# Fitting a Minibinder to a MarR Family Regulator

The surface covered by the starting binder comprised a highly charged helix, a neighbouring strand and the loop that followed that strand. It belonged to a MarR family winged helix-turn-helix transcriptional regulator from Eubacteriales. The binder, a 71-residue miniprotein, met this surface with two helices and the loop between them.

Target sequence: MEQLHYLLMKTHTCLNRWILEKAAALGLSPGQPKVLECLMQNGESNQKAIAEFCEIEQATVGSILSRMERDGLIRRTQYQENRRSLYVSLTEEGRRKGELLNQIFREADALAVSALSQEQRRQFCEILKTVGCSLKASGKDGENE

Starting binder sequence: DDSVLDGMTAEEIRAYMRREDRALDRRIEEPQRRGGLTREAGEEARARNRRLDRARKRYNRVYEEELAAAA

Backbone model:
């Protein structure tokens, strides 16, 4: 029986490789798809929020954002009311590529679960959520604490 | 309100979005050099961003309809 941590690593690696291959056809380099996903889902966001969504360091996000800005996918805006933060939003071209990327995500998900019944797909997602919550949560349940 | 988009083809909506996107860039450029957008200008820029997001969704729907009609 293969260990859980190994199965999760291999599954993620396969899924991520598939997505990045398709995203490369859109001219997106590694790191950029997750940033686009963040902005498509959350709208205008500061660099800290993007780093948190992407689960990467702010310095790494800064590098990715500089390249995306150079390529015309995002713009950075400073507001006088919060001058220590730069806010990032999508350009029209960034929105266009973000829609194409969303199609890639839907295709990747459909492929990943293609051998599962509808009920198995639902159960799989719920099990993954439970496992993820256990990894993020640190305390034991204390309903009678 | 997105009623300005009513009756537009997908091509027309895309042209509208490009025009509004360029206008946003021009409005941000000079204030950015002067320490950022004021509260009022910032509210306007954010409202324009939200309008562009809604226009994108309308574009996708209209484009799909045009594609189906051409099939």
């Amino acid at each position: 029986m293969e260990q859980l941590h190994y199965l999760l690593m291999k599954t993620h690696t396969c899924l991520n490789r598939w997505i990045l291959e398709k995203a490369a056809a859109l001219g997106l380099s590694p790191g950029q798809p997750k940033v686009l996903e963040c902005l498509m889902q959350n709208g205008e966001s500061n660099q800290k929020a993007i780093a948190e969504f992407c689960e990467i360091e702010q310095a790494t996000v800064g590098s990715i954002l500089s390249r995306m800005e150079r390529d015309g996918l995002i713009r950075r805006t400073q507001y006088q009311e919060n001058r220590r933060s730069l806010y990032v939003s999508l350009t029209e071209e960034g929105r266009r590529k973000g829609e194409l990327l969303n199609q890639i995500f839907r295709e990747a998900d459909a492929l990943a679960v293609s051998a599962l019944s509808q009920e198995q797909r639902r159960q799989f997602c719920e099990i993954l959520k439970t496992v993820g919550c256990s990894l993020k949560a640190s305390g034991k349940d204390g309903e009678n604490e | 309100d997105d009623s300005v988009l009513d009756g537009m083809t997908a091509e027309e909506i895309r042209a509208y979005m490009r025009r509004e996107d360029r206008a946003l860039d021009r409005r941000i450029e000079e204030p950015q050099r002067r320490g950022g957008l004021t509260r009022e200008a910032g509210e306007e820029a954010r409202a324009r961003n939200r309008r562009l997001d809604r226009a994108r969704k309308r574009y996708n729907r209209v484009y799909e309809e045009e594609l189906a009609a051409a099939a």

All structures and outcomes described here were computed, and remain plausible but unmeasured predictions.

In the starting model, binder helix 1 formed salt bridges with target R75 and E92. The binder loop paired with the backbone of target Q78 and Q80, and helix 2 reached target Y79, R95 and E99. Each round introduced mutations into the working design, meaning the best binder so far, and was judged against it. All mutations were in the binder.

## The helices facing target E92 and R95

When round 1 introduced N49H into helix 2, predicted binding weakened. Binder N49 had hydrogen-bonded to target R95, and the histidine variant could not be placed reliably on the target. The bulkier ring may have been unable to reproduce the amide's geometry. The starting binder remained the working design.

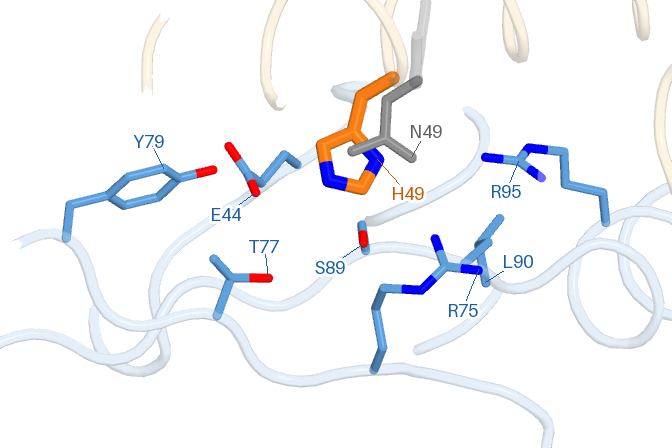
N49H near target E44, R75, Y79 and R95, with the old side chain gray, the new one orange and target residues blue. Each close-up shows one of several predicted models, with close polar atoms joined by dashes; the text follows the consensus of the predictions, so the two can differ.

Round 2 combined R18Y in helix 1 with A45V and D53Q in helix 2, and the modelled interaction benefited greatly. Binder R18 had only grazed target E92, whereas Y18 lay against target E92 and E93 and hydrogen-bonded to the latter. Binder Q53 packed against target R95 without the former salt bridge, and binder D21 now paired with that arginine. Position 45 made no lasting contact before or after. The tyrosine's broad ring plausibly helped, although no mutation was isolated. All three entered the working design.

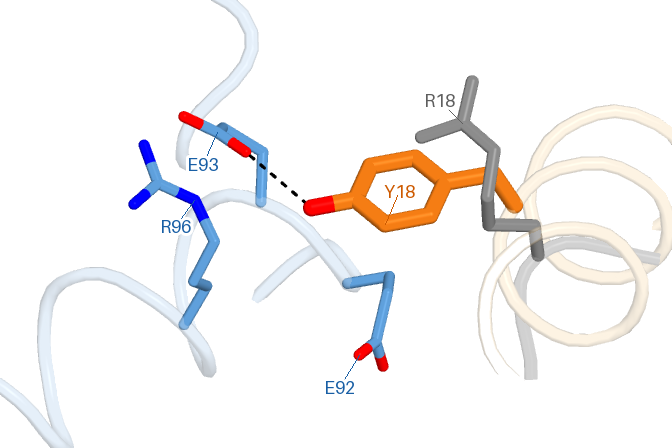
R18Y beside target E92, E93 and R96.

Applied in round 3, D21N and D25V in helix 1 and G35T in the loop strongly disfavored predicted binding. Both binder aspartates had formed salt bridges with target R75, D21 also reaching R95, while the backbone of binder G35 had bonded to target R83. The variant had no dependable pose and was discarded. Removing negative charge opposite the arginines was one possible cause, and constraining the loop was another.

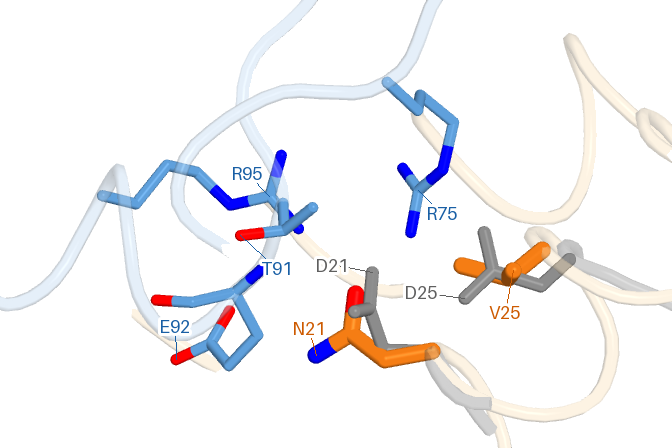
D21N and D25V, overlaid on the earlier pose, near target R75, T91, E92 and R95.

Round 4 evaluated D21S alone, and this binder was predicted to bind far more weakly than the working design. Besides its salt bridges, binder D21 had rested against target T91 and E92 and bonded to the E92 backbone. The serine variant gave no convincing complex, suggesting that a short, neutral side chain could not do the same work in this arrangement. The mutation was not kept.

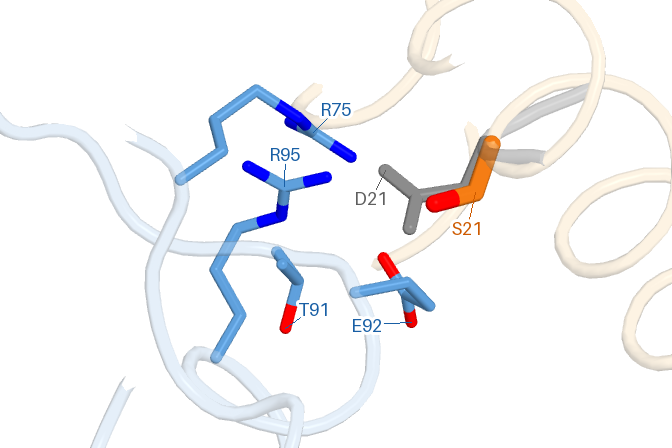
D21S, overlaid on the earlier pose, near target R75, T91, E92 and R95.

## The binder loop and its flanking helices

With G35W in the loop and N49D and Q53T in helix 2, predicted binding weakened sharply in round 5. Binder N49 and Q53 had both touched target R95, by hydrogen bonding and packing respectively. An aspartate might have suited that arginine, yet the variant's placement was uncertain and it was dropped. Tryptophan may have distorted the loop, or branched threonine may have unsettled the helix.

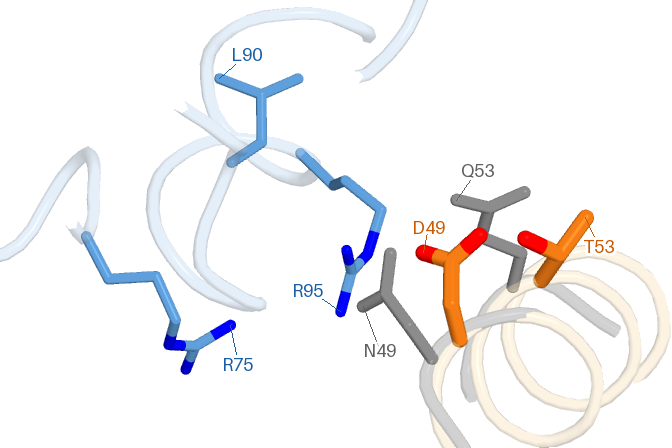
N49D and Q53T, overlaid on the earlier pose, near target R75, L90 and R95.

Round 6 made G35Y and L37V in the loop and N60R in helix 2, and the computed interaction suffered badly. Binder L37 had nestled against target T77 and Y79 while pairing with the backbone of target Q78 and Q80. Binder N60 had hydrogen-bonded to target E99. No trustworthy pose emerged, perhaps because the altered loop fitted poorly, and the working design stood.

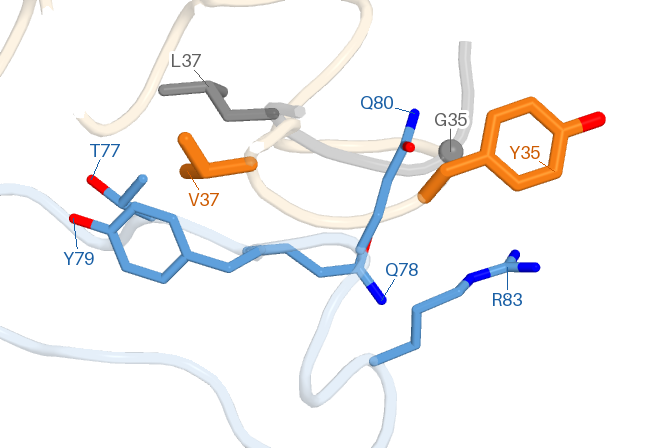
L37V and G35Y, overlaid on the earlier pose, near target T77 to Q80 and R83.

Applied to helix 1 in round 7, Y18F was roughly neutral for predicted binding. Phenylalanine kept the packing against target E92 but lost the contacts with E93, and binder N49 gained a hydrogen bond to target R75. Since phenylalanine is tyrosine without its hydroxyl, that group appeared dispensable. Y18 was retained.

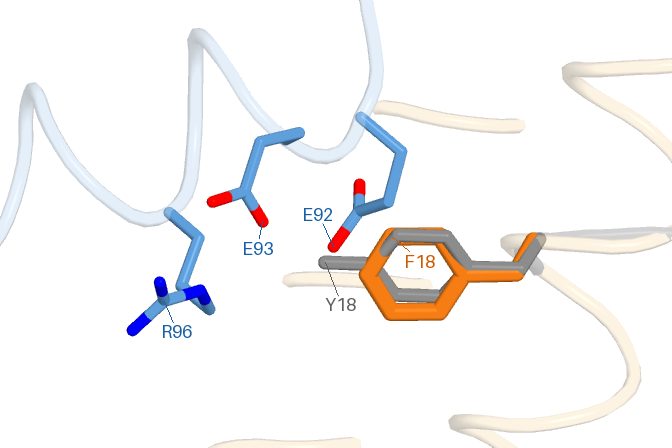
Y18F beside target E92, E93 and R96.

Round 8 evaluated M17S and Y18R in helix 1 with Q32R in the loop, giving a binder expected to bind much more weakly. Binder M17 and Y18 had both covered target E92. Binder Q32 had touched target T77 and bonded to the backbone of R76 and Q78. The variant found no well-defined position and was rejected. Lost packing over the target helix may have contributed, as may added positive charge near an arginine-bearing strand.

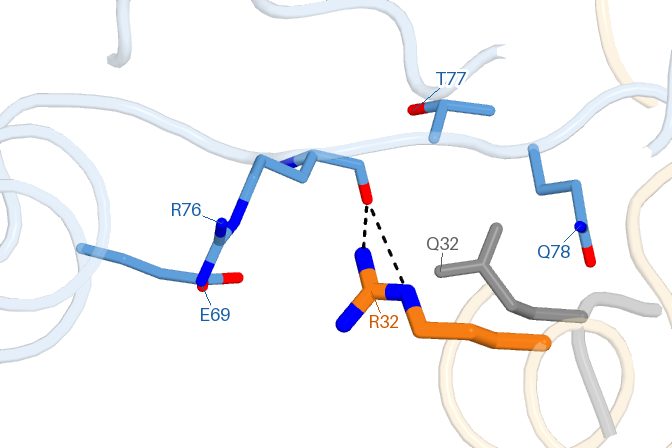
Q32R near target E69, R76, T77 and Q78.

## Along the target helix bearing E99

When round 9 introduced R56W into helix 2, predicted binding fell steeply. Binder R56 had lain along target E92, R96 and E99, forming salt bridges with both glutamates. Tryptophan could not supply that charge, which may explain why this variant lacked a reliable pose. The working design was unchanged.

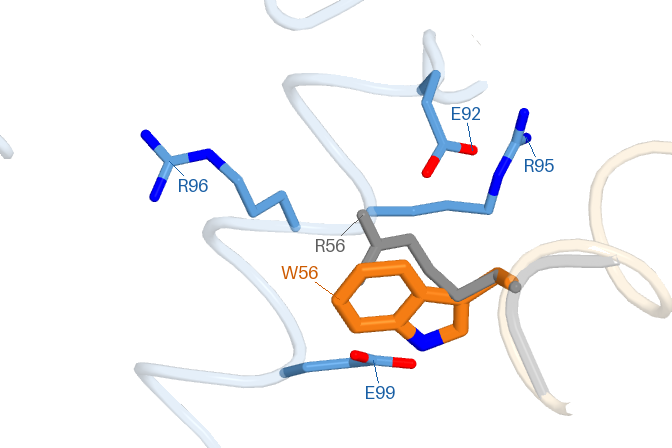
R56W, overlaid on the earlier pose, near target E92, R95, R96 and E99.

Round 10 brought M17R and Y18K to helix 1 and Q53H to helix 2, and the modelled interaction suffered greatly. The replaced side chains had supplied packing against target E92, E93 and R95. Although positive residues might seem suited to those glutamates, the target's R95 and R96 lay alongside and could have repelled them. Without a credible pose the cause stayed unresolved, and the variant was set aside.

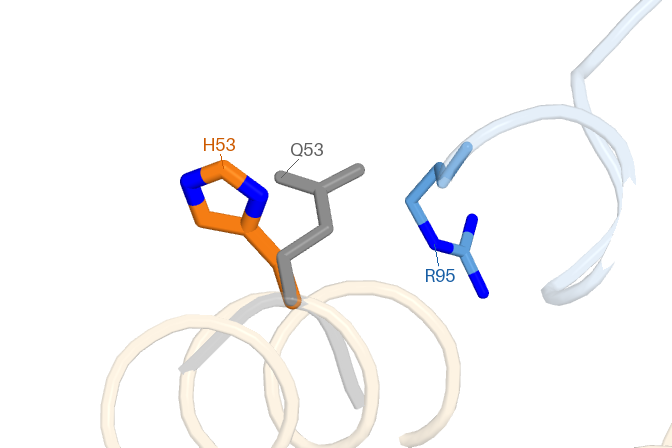
Q53H, overlaid on the earlier pose, beside target R95.

Applied together in round 11, D21S and I28Y in helix 1 and R56W in helix 2 favored predicted binding. Binder I28 had merely brushed the target strand, but Y28 packed against target R75 and T77 and hydrogen-bonded to S89. The binder also shifted. Its W56 settled against target M40, E99 and N102, while its S21 touched target E92 and hydrogen-bonded to R95. Binder R14 gained a salt bridge to target E99, and binder M17 and Q32 lost contacts.

D21S and R56W had each been very damaging alone. Y28 may have supported a new placement that suited both, but it was never tested separately. The round illustrated how a mutation's effect can depend on the rest of the sequence. All three were carried forward.

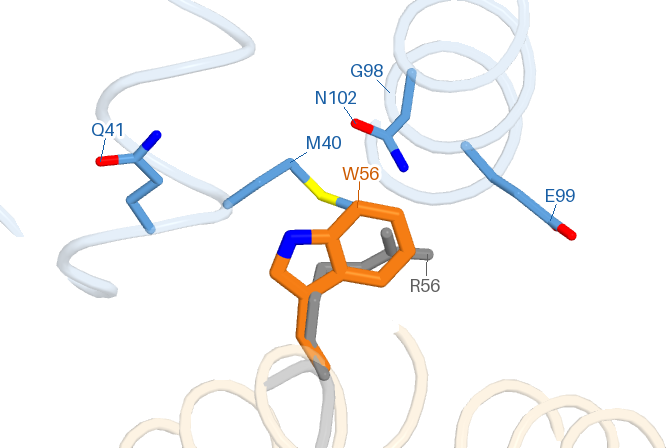
R56W near target M40, E99 and N102, with the old binder overlaid on the new pose.

Round 12 evaluated Y18Q and D25G in helix 1 with N60L in helix 2, and this binder was predicted to bind more weakly. In the shifted pose, binder Y18 had covered target R95, R96 and E99. Binder D25 had paired with target R75, and binder N60 had hydrogen-bonded to target N102 and R106. Each replacement made only glancing contact, so the cost may have been shared. None was kept.

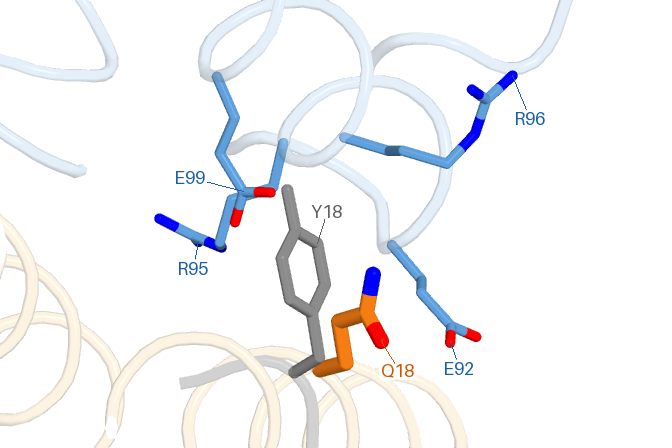
Y18Q near target E92, R95, R96 and E99.

With R14S in helix 1 and R39Y and K57R in helix 2, predicted binding weakened greatly in round 13. Binder S14 offered target E99 a hydrogen bond in place of packing and a salt bridge, while positions 39 and 57 remained marginal. Binder Y18 also lost contact with target E99, and binder V45 with target Y79. Reduced packing may have mattered, but the contacts did not fully explain so large a decline. The variant was discarded.

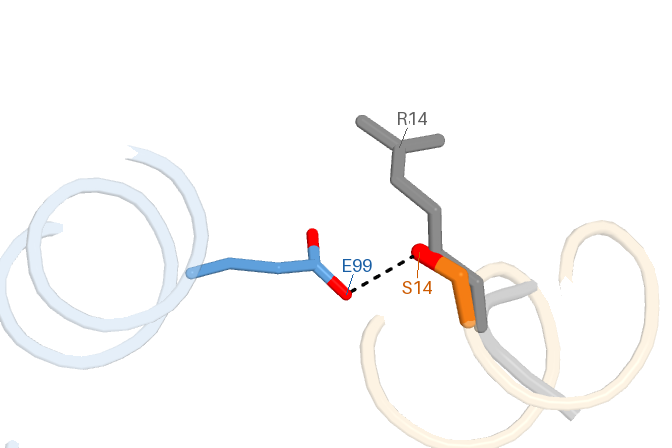
R14S beside target E99.

Round 14 tested R14L alone in helix 1, and the modelled interaction benefited. Leucine packed against target E99 without a salt bridge. Binder Y59 gained packing and a hydrogen bond with that glutamate as binder Y18 withdrew from it. Binder S21 also bonded to the backbone of target E92, although binder D25 lost its packing there. Position 14 thus appeared to need nonpolar bulk more than charge, and L14 joined the working design.

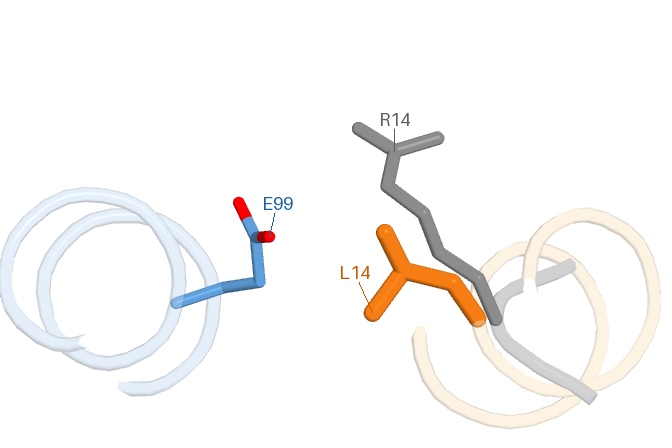
R14L beside target E99.

## The loop and helix 2, facing target Y79 and M40

Applied in round 15, R33L and L37T in the loop and Y63D in helix 2 heavily disfavored predicted binding. Binder R33 had been peripheral, but L37 had rested on target T77 and Y79, and binder Y63 had bonded to target Q103 and lain against R106. The variant could not be positioned with confidence and was dropped. Replacing either packing residue with a smaller, polar one could have been responsible.

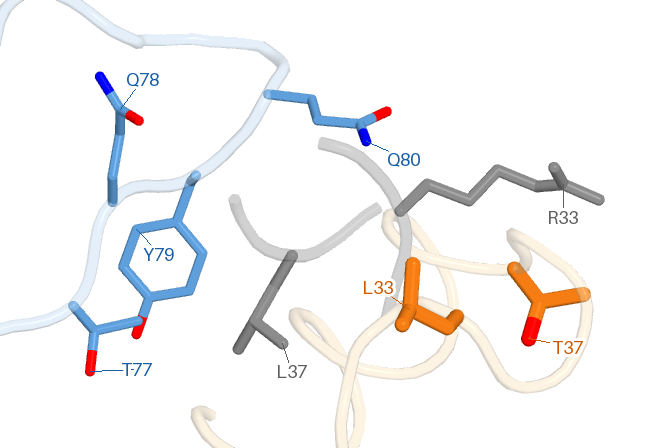
L37T and R33L, overlaid on the earlier pose, near target T77 to Q80.

Round 16 evaluated L37E in the loop with L52I and Q53R in helix 2, and this binder was expected to bind far more weakly. Binder L52 had leaned on target R95, and binder Q53 had fitted against target Q41 to G43, bonding to the backbone there. No reliable complex resulted. Glutamate may have been ill suited to the packing site of binder L37, or arginine too long for the glutamine's niche. The working design stood.

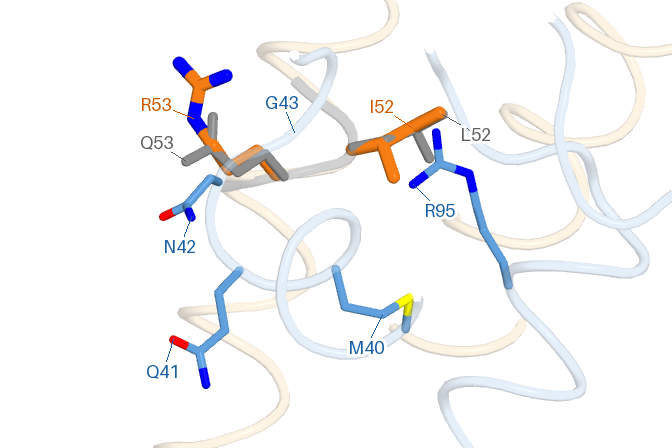
Q53R and L52I, overlaid on the earlier pose, near target M40 to G43 and R95.

When round 17 introduced R22S in helix 1, G35D in the loop and W56F in helix 2, predicted binding weakened sharply. Binder S22 made only a hydrogen bond to target E92, where arginine had packed and formed a salt bridge. The smaller ring of binder F56 still met target M40 and N102 but no longer E99. The backbone of binder D35 bonded to target R83, yet binder V45 and N49 lost their contacts with target Y79 and R95, respectively. These scattered losses probably added up, and the variant was rejected.

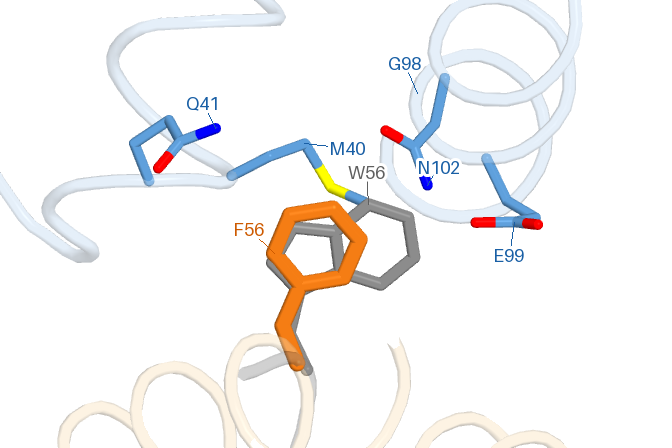
W56F near target M40, E99 and N102.

Round 18 made R39W in helix 2, and the computed interaction suffered. Binder R39 had scarcely reached target E81, whereas W39 packed against target Y79 and Y87 and bonded through its backbone to E81. However, binder Y28 and L37 both lost their packing on target T77, and L37 lost its backbone pairing with target Q78. The new contacts apparently came at the expense of more valuable ones, so R39 stayed.

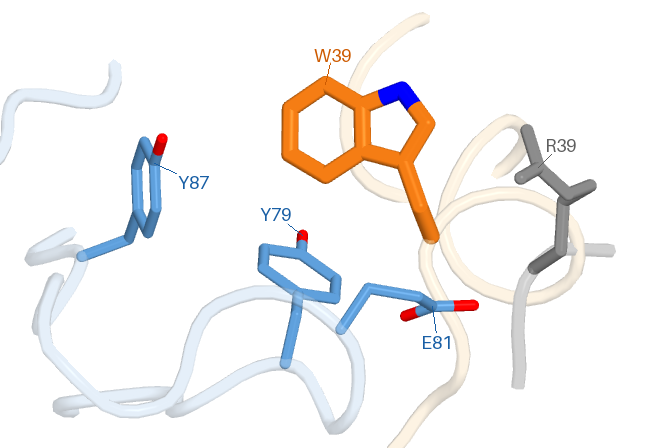
R39W near target Y79, E81 and Y87.

Applied to helix 2 in round 19, R61A was essentially neutral for predicted binding. Neither side chain made sustained contact with the target, consistent with a position outside the interface. The mutation was not adopted.

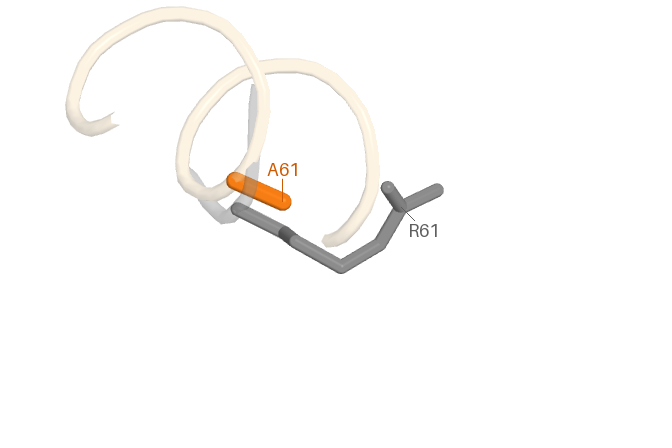
R61A, with no target residue close enough to be drawn.

## The interface as a whole

The best design was the one from round 14, which carried R14L, R18Y, D21S, I28Y, A45V, D53Q and R56W. Its interface was modelled with confidence, and it was predicted to bind far better than the starting binder.

Final binder sequence: DDSVLDGMTAEEILAYMYRESRALDRRYEEPQRRGGLTREAGEEVRARNRRLQRAWKRYNRVYEEELAAAA

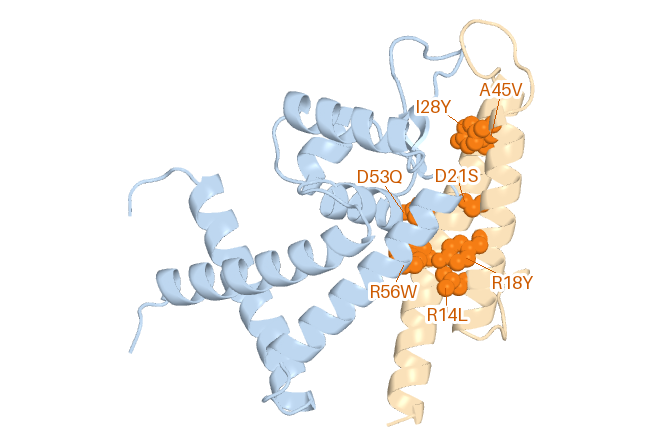
The final complex, with the target pale blue, the binder pale orange and side chains that differ from the start as orange spheres.

Along the target's charged helix, the predictions favored packing supported by polar contacts. Binder leucine 14 covered target E99, an aromatic ring at 18 covered target R95 and R96, and tryptophan 56 spanned target M40, E99 and N102. Around them, binder S21 and N49 hydrogen-bonded to target R95, and binder R22 paired with target E92. Binder Y59, N60, Y63 and E64 engaged the stretch from target E99 to R106, and the amide of binder Q53 met the backbone of target Q41 and N42.

At the target's strand and loop, the predictions favored a binder with an acid at 25 opposite target R75, tyrosine at 28 against the strand, and leucine at 37 with its backbone pairing intact. Many of these preferences rested on modelled contacts and combined mutations, which left the individual contributions uncertain.

The predictions argued against histidine at binder position 49 and tryptophan at 39. Every variant that replaced binder G35 or L37 also fared much worse, though always alongside other mutations. Serine 21 and tryptophan 56 were disfavored singly, and were favored only when introduced together with tyrosine 28.